# Editing a nanobody against a bacterial DUF1858 domain-containing protein

The target, a DUF1858 domain-containing protein: MRERITLDINLKELLEKYPETKEILWDYGLGKLEEEDLLDIVADKLTLKGFFRLMELDEEDQGKLWMEIQNLIRELEDSSWKEKN

The starting nanobody, numbered sequentially along its chain: DVQLVESGGGLVHPGGSLRLSCAASGRTVSRDNMGWFRQAPGKDREFVAAILQFVGYTYYADSVQGRFTISRDNDKNSVYLQMNSLKPEDTAVYYCAANHLLRRIDRPESIDYWGRGTQVTVSS

The two are predicted to dock like this:
Amino acid sequence: MRERITLDINLKELLEKYPETKEILWDYGLGKLEEEDLLDIVADKLTLKGFFRLMELDEEDQGKLWMEIQNLIRELEDSSWKEKN
Amino acid sequence: DVQLVESGGGLVHPGGSLRLSCAASGRTVSRDNMGWFRQAPGKDREFVAAILQFVGYTYYADSVQGRFTISRDNDKNSVYLQMNSLKPEDTAVYYCAANHLLRRIDRPESIDYWGRGTQVTVSS
Repeated sequence: MRERITLDINLKELLEKYPETKEILWDYGLGKLEEEDLLDIVADKLTLKGFFRLMELDEEDQGKLWMEIQNLIRELEDSSWKEKN
Repeated sequence: DVQLVESGGGLVHPGGSLRLSCAASGRTVSRDNMGWFRQAPGKDREFVAAILQFVGYTYYADSVQGRFTISRDNDKNSVYLQMNSLKPEDTAVYYCAANHLLRRIDRPESIDYWGRGTQVTVSS
């Protein structure tokens, strides 16, 4: 299955298209932005890579989160196809 | 430690303009958010304007929206407040403020560093 997103995806777009990614990112800084009432202000101004850089995540965490996000999106698209058919 | 030094205050007639400056010195504040607060006699210190550094986003208190503009010069480690269409109710001591990343800058309790303040007086 071809990859549908890149690390340059807008964070607001990612969260709107795939709300389930909010849970994946929550403990890696997204929850803090939400708790500070900053998420709505900044999400439109960050890429996913920009979010990783903002949170100063190491390469191991970035890789895990990126893979988890890609796997989630792949599974959601497969489920959507199955529901139509 | 970060030191914040304001300048540019003064006396101005209603409808006039002033530009405040705030120079940050000491350690680098390149990731810190910066903003402006003000305090009129007998009142609490209130939020005026802010820049969220990591996204370059600016926002304002409703009372100054459309009249004041905040900007930042990263090379000079300075923030500015252009104040247009000044009114007597804008009379106050204006304070530069900074805090660390991932915190609201529009709440006094979230501020890590305060400047000494500069007086702005709008009067006939």

All structures and binding effects here, however plausible, are computed predictions and have not been measured.

## CDR2 and CDR3 against the target's helices

The first step makes the edit Y57R in CDR2 of the starting design, our initial reference. The binder's Tyr57 lies against target Ile41 and Lys45. The edit is predicted to weaken binding, and the variant has no reliable placement on the target. Arginine probably makes a poorer cover for these side chains than a flat ring, and it brings a positive charge close to the lysine.

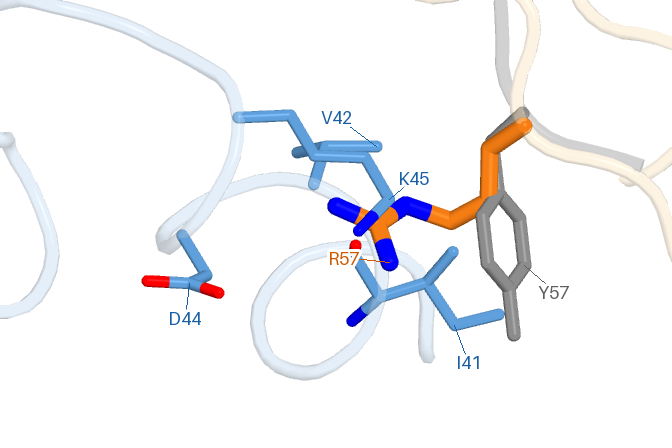
Y57R overlaid on the reference pose near target Ile41 and Lys45, with the old side chain in gray, the new one in orange and target residues in blue. In every panel, a dashed line is a polar contact in that particular model; the text follows the consensus of the predictions, so the two can differ.

In CDR3, L102D replaces a leucine that nestles among target Lys32, Leu54 and Met55. Weaker binding is predicted, with no dependable pose. Although aspartate could in principle pair with the lysine, the surroundings are largely nonpolar, and stripping water from a carboxylate there is likely to be costly.

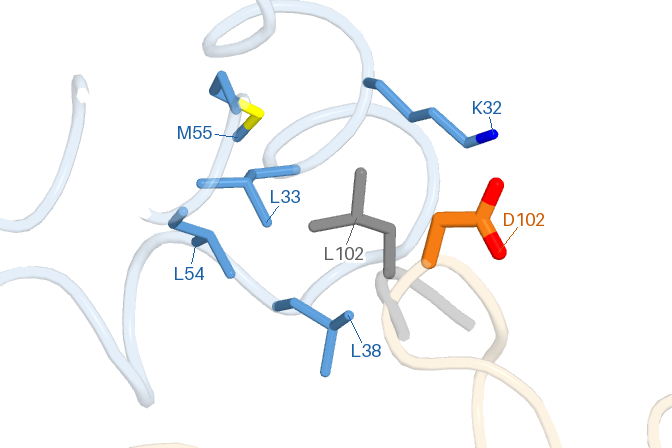
L102D overlaid on the reference pose, among target Lys32, Leu33, Leu38, Leu54 and Met55.

Farther along CDR3, R104F puts an aromatic ring in place of an arginine that rests against target Glu36 and Leu38. This is predicted to weaken binding, and the docking becomes uncertain. Phenylalanine might suit the leucine, but it is rigid, bulky and offers no hydrogen bond to the acidic stretch beside it.

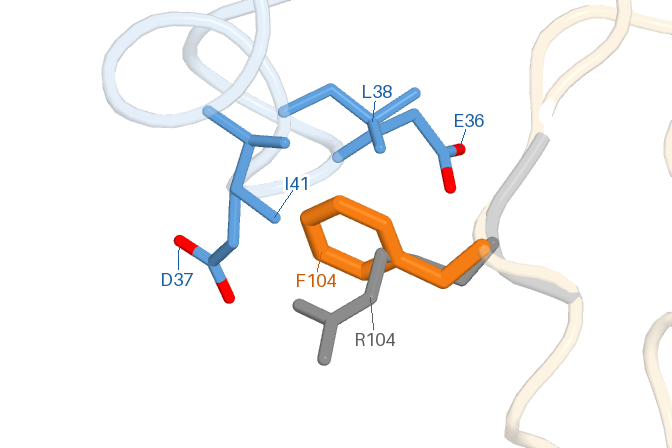
R104F overlaid on the reference pose, beside target Glu36, Asp37 and Leu38.

The next step, L102N, returns to the leucine touching target Lys32, Leu54 and Met55 and substitutes a neutral amide of similar size. The prediction is weaker binding, again without a trustworthy pose. Since asparagine carries no charge, polarity itself seems to be unwelcome in this patch.

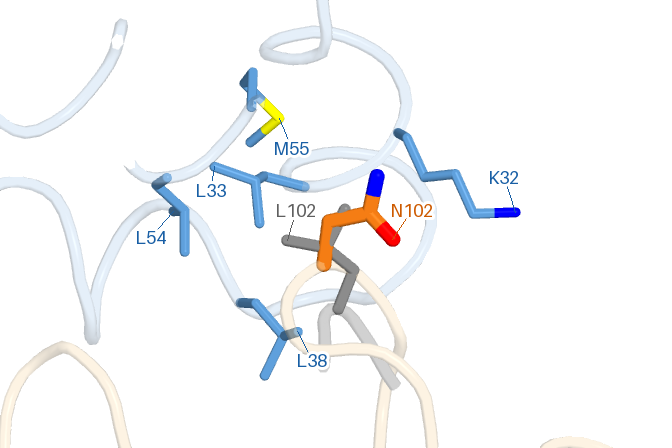
L102N with target Lys32, Leu33, Leu38, Leu54 and Met55.

R104N places the same amide at the position where arginine meets target Glu36 and Leu38. The edit is predicted to strengthen binding, and the variant becomes the reference. Asn104 forms hydrogen bonds with target Glu36 that involve the backbone of each residue. Elsewhere, the binder's Arg103 comes against Glu36 and its Leu52 against target Ile41. A short polar side chain probably lets the loop approach closely enough for these bonds, which a long arginine or a large ring may prevent.

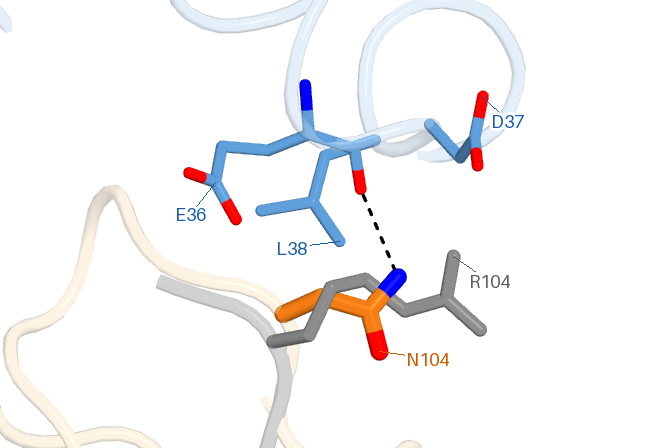
R104N beside target Glu36, Asp37 and Leu38.

With Asn104 in place, L102I exchanges the leucine against target Lys32, Leu54 and Met55 for its isomer. This is predicted to weaken binding greatly, and no convincing complex emerges. Size and hydrophobicity are essentially unchanged, so shape is the likely cause. Isoleucine branches right next to the backbone, which the loop in its present form may not accommodate.

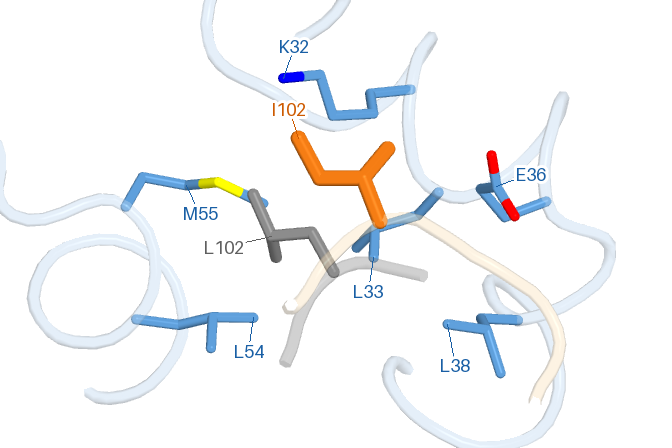
L102I overlaid on the reference pose, with target Lys32, Leu33, Glu36, Leu38, Leu54 and Met55.

Back in CDR2, V55F enlarges a valine that sits against target Lys45 and Leu46. Much weaker binding is predicted, and the variant's position on the target is unresolved. The site may have room for a compact hydrophobic group only, so that a phenyl ring pushes the surfaces apart.

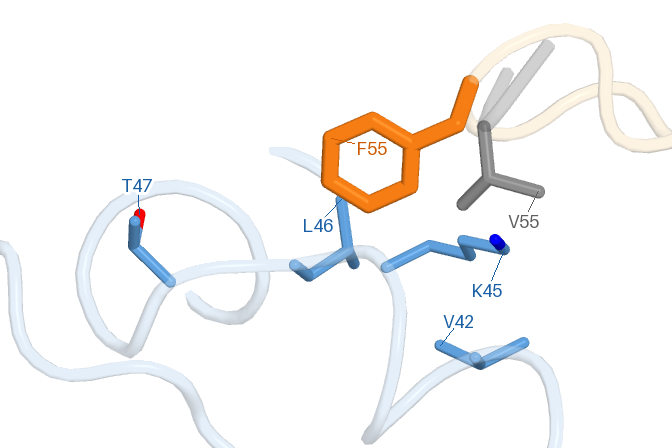
V55F overlaid on the reference pose, near target Val42, Lys45, Leu46 and Thr47.

## CDR3 and CDR1 around target Leu54

L101P changes a CDR3 leucine that contacts target Leu54. It is predicted to strengthen binding, so the reference now carries both R104N and L101P. Pro101 only grazes target Leu38 and Leu54. Meanwhile, the binder's Asn104 gains contact with Leu38, and its Leu52 parts from target Ile41. These contacts hardly explain the gain. Proline's ring restricts backbone rotation, and it may hold CDR3 in a shape that suits the target.

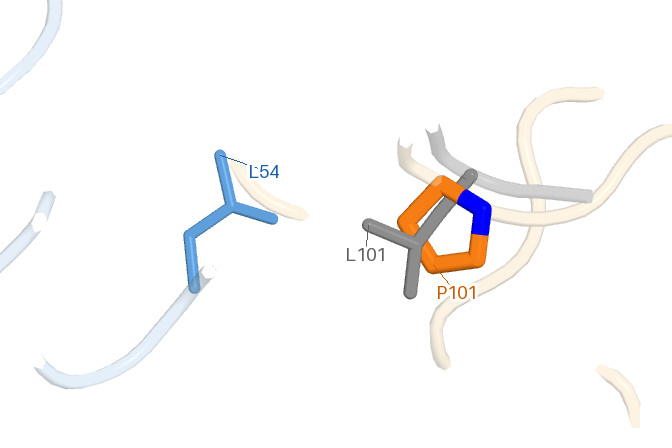
L101P next to target Leu54.

The following step, P101G, removes that ring and its light touch on target Leu38 and Leu54. The edit is predicted to weaken binding sharply, leaving no credible pose. Glycine is the most flexible residue, and such a large effect from so little lost contact supports the idea that proline shapes the loop.

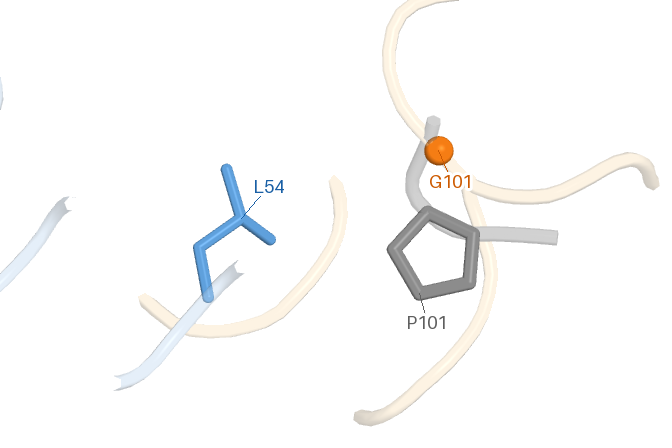
P101G overlaid on the reference pose, next to target Leu54.

In CDR1, R31T shortens an arginine that donates a hydrogen bond to the backbone of target Leu54 and lies along target Glu56, forming a salt bridge with it. Predicted binding is far weaker, and the nanobody cannot be placed with confidence. Threonine has no positive charge and probably cannot reach either partner.

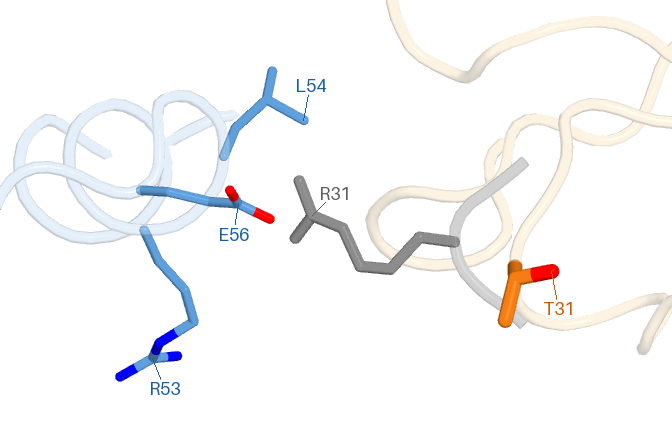
R31T near target Arg53, Leu54 and Glu56.

## Contacts with target Asp37 and Ile41

R107L replaces a CDR3 arginine that leans on target Asp37 and forms a salt bridge with it. This is predicted to weaken binding severely, and no pose can be trusted. Leucine keeps some nonpolar bulk but cannot pair with the carboxylate, which suggests that the charged tip is what matters here.

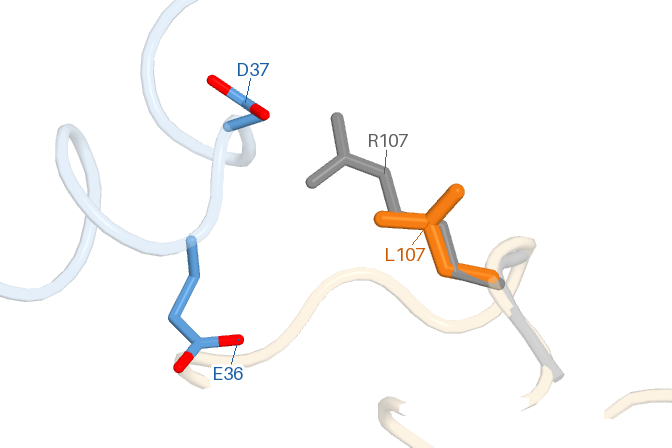
R107L overlaid on the reference pose, near target Glu36 and Asp37.

Y59I alters a CDR2 tyrosine that touches target Ile41 in the current reference. The outcome is a predicted weakening of binding. Ile59 makes no consistent contact with the target, and closer contact between the binder's Pro101 and target Leu54 does not compensate. Isoleucine would be a good chemical match for Ile41, but it probably lacks tyrosine's reach.

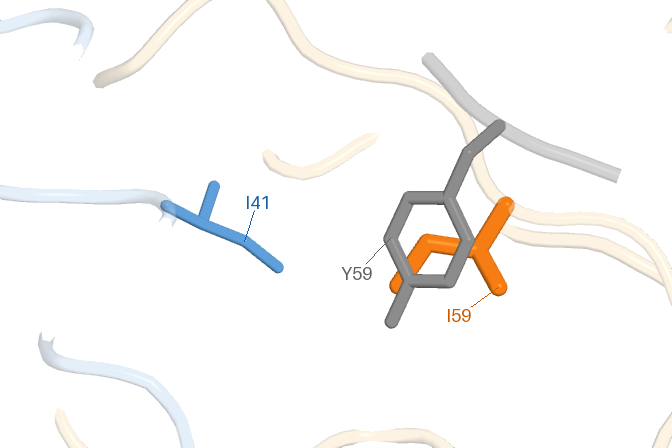
Y59I near target Ile41.

## The nonpolar surfaces and their charged borders

The next step applies L102I to the current reference, which contains Pro101 and whose Leu102 still contacts target Lys32, Leu54 and Met55. Here the edit is predicted to strengthen binding, and it is carried forward. Ile102 keeps these partners and adds target Leu33. The binder's Leu52 regains target Ile41 and its Pro101 settles against target Leu54, while its Asn104 loses target Leu38.

The two designs that received L102I differ only at position 101. Proline there may set the backbone so that the branched isoleucine fits. An edit's predicted effect can therefore reverse when a neighbor changes.

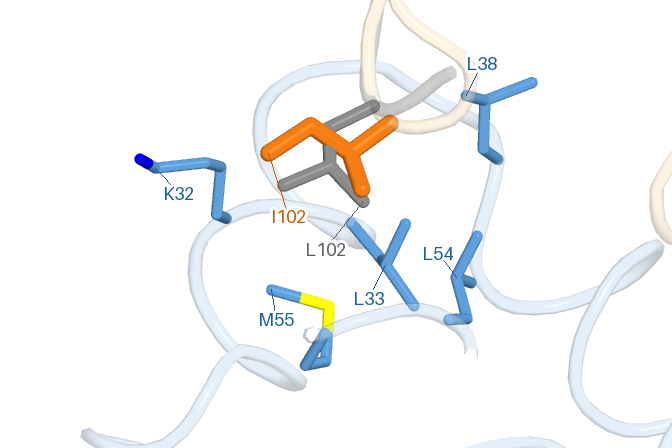
L102I among target Lys32, Leu33, Leu38, Leu54 and Met55.

Y57E puts a negative charge where the binder's tyrosine covers target Ile41 and Lys45. The edit is predicted to weaken binding by a wide margin. Yet Glu57 touches both residues and forms a salt bridge with Lys45, while the binder's Arg103 and Asn104 gain contact with target Glu36 and Leu38, respectively. The contacts alone do not account for the loss. An exposed salt bridge may be worth too little to offset losing the ring and setting a carboxylate beside Ile41.

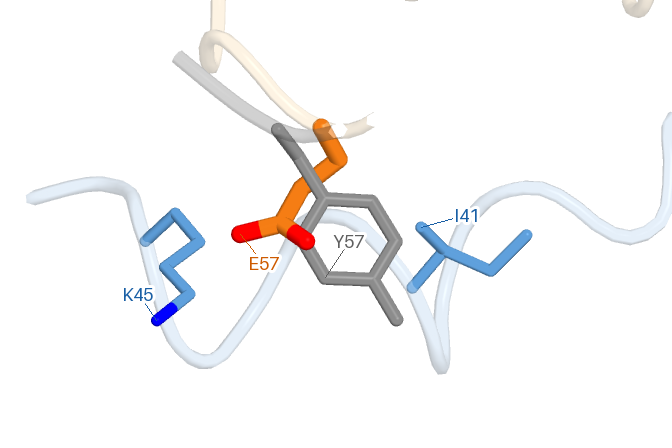
Y57E with target Ile41 and Lys45.

In CDR3, P101D swaps the proline now resting on target Leu54 for aspartate. Binding is predicted to weaken drastically, with no reliable docking. The edit frees the backbone and places a charge by a hydrophobic side chain, and either change could be responsible.

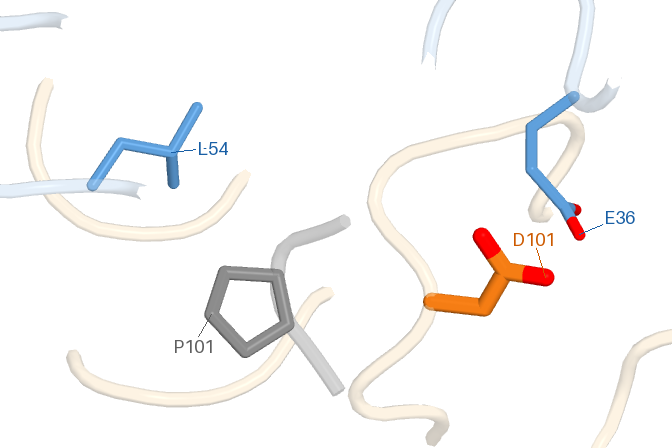
P101D overlaid on the reference pose, near target Glu36 and Leu54.

Y57V offers a small nonpolar residue in place of the ring against target Ile41 and Lys45. Weaker binding is predicted. Val57 retains only Lys45, and the binder's Leu52 also lets go of Ile41, although its Tyr59 now touches that residue. Valine appears too short to span both target side chains.

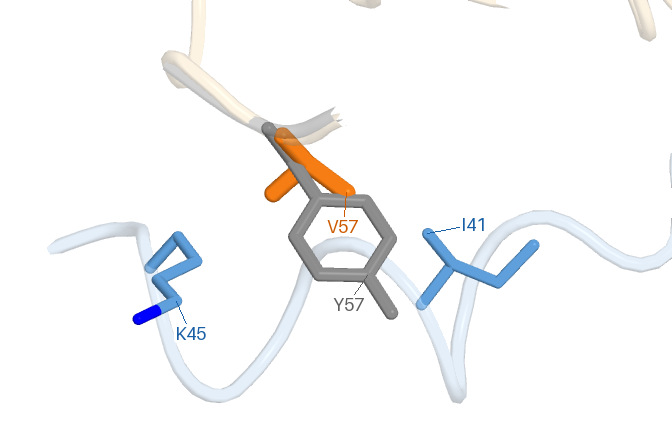
Y57V with target Ile41 and Lys45.

Y57F keeps the ring that lies over target Ile41 and Lys45 and removes only its hydroxyl. This too is predicted to weaken binding. Phe57 has the same partners, but the binder's Leu52 loses contact with Ile41. No hydrogen bond from the tyrosine is evident, so the reason is unclear. The hydroxyl may help position the ring or suit a partly exposed site.

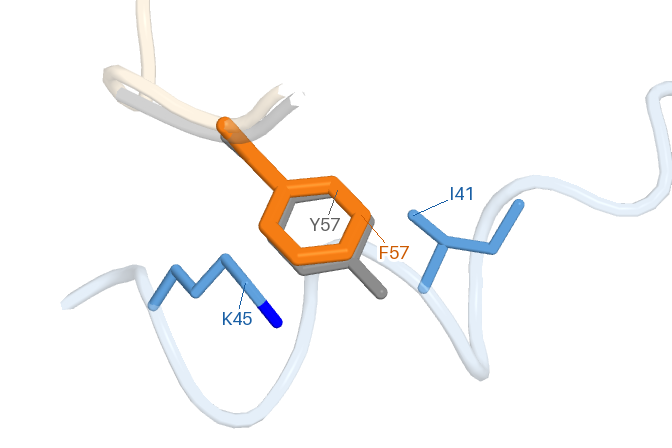
Y57F with target Ile41 and Lys45.

R31T is now made in the reference containing Ile102, where the binder's Arg31 still bonds to the backbone of target Leu54 and pairs with target Glu56. Once more the edit is predicted to weaken binding greatly, and the pose is uncertain. The change in CDR3 does not seem to have reduced the need for this CDR1 anchor.

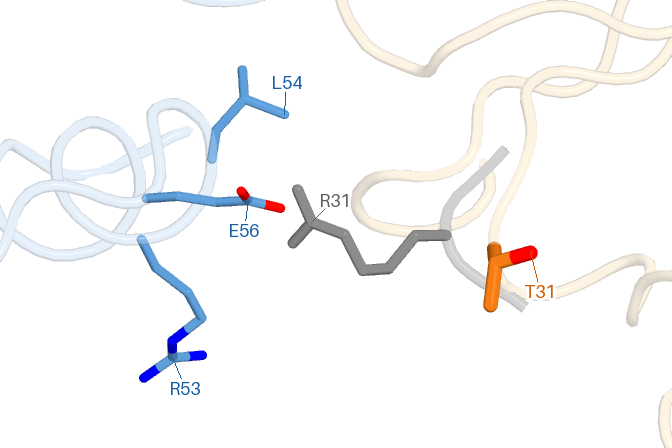
R31T beside target Arg53, Leu54 and Glu56.

P101A replaces the proline against target Leu54 with a small, nonpolar alanine. Far weaker binding is predicted. Ala101 just brushes target Leu38 and Leu54, and the nanobody shifts on the target. Its Arg31 loses the hydrogen bond to Leu54 and its close fit along target Glu56, and its Leu52 leaves target Ile41. Since alanine adds no charge, the result points to proline's ring as a support for the wider interface.

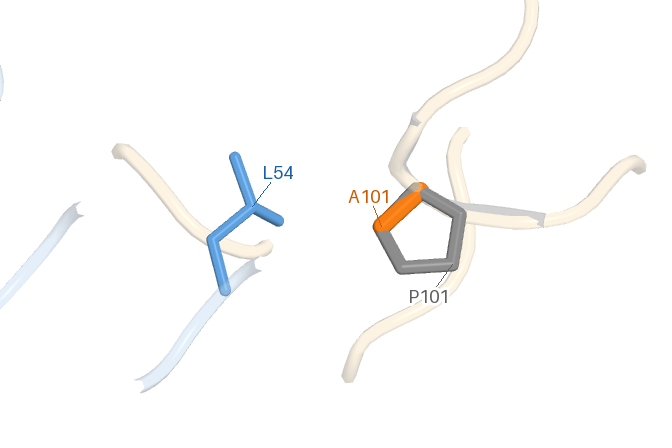
P101A next to target Leu54.

## The interface as a whole

The best design carries L101P, L102I and R104N, all in CDR3. It is predicted to bind much more strongly than the starting nanobody, and its modelled interface is a confident one.

Its sequence: DVQLVESGGGLVHPGGSLRLSCAASGRTVSRDNMGWFRQAPGKDREFVAAILQFVGYTYYADSVQGRFTISRDNDKNSVYLQMNSLKPEDTAVYYCAANHPIRNIDRPESIDYWGRGTQVTVSS

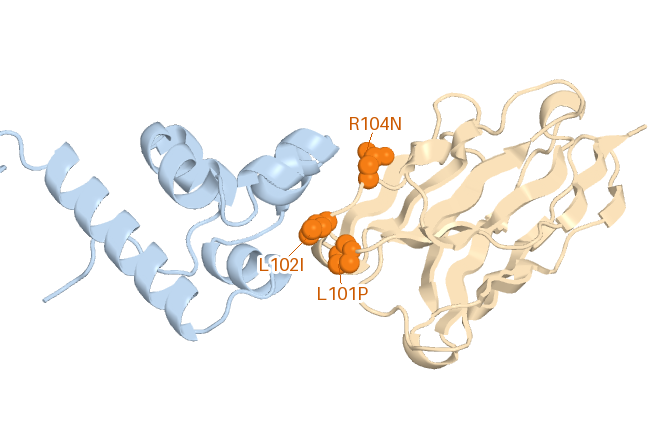
The final complex, with the target in pale blue, the binder in pale orange and the side chains that differ from the start as orange spheres.

For this target, the predictions favor closely fitted hydrophobic contacts bordered by specific polar ones. The patch formed by target Lys32, Leu33, Leu54 and Met55 calls for an aliphatic side chain at binder position 102. Isoleucine is preferred when proline occupies position 101, and leucine when position 101 is also leucine. Proline is the best residue tried at 101, probably because it steadies the loop.

On the CDR2 side, the predictions favor compact Val55 against target Val42, Lys45 and Leu46, tyrosine at 57 across target Ile41 and Lys45, and the long ring of Tyr59 nearby. The binder's Leu52 meets target Ile41, and its Phe54 meets target Leu46, Arg53 and Leu54, though neither position was varied.

The target's acidic residues are best met by arginines at binder positions 31 and 107, which pair with Glu56 and Asp37, respectively. Target Glu36 takes a salt bridge from the binder's Arg103, also unvaried, and hydrogen bonds from the short, polar Asn104.

The predictions argue against polar residues at binder position 102, large rings at 55 or 104, and glycine, alanine or aspartate at 101. They also disfavor giving up Arg31 or Arg107, or trading Tyr57 for a charged or smaller residue, even when the trade creates a salt bridge.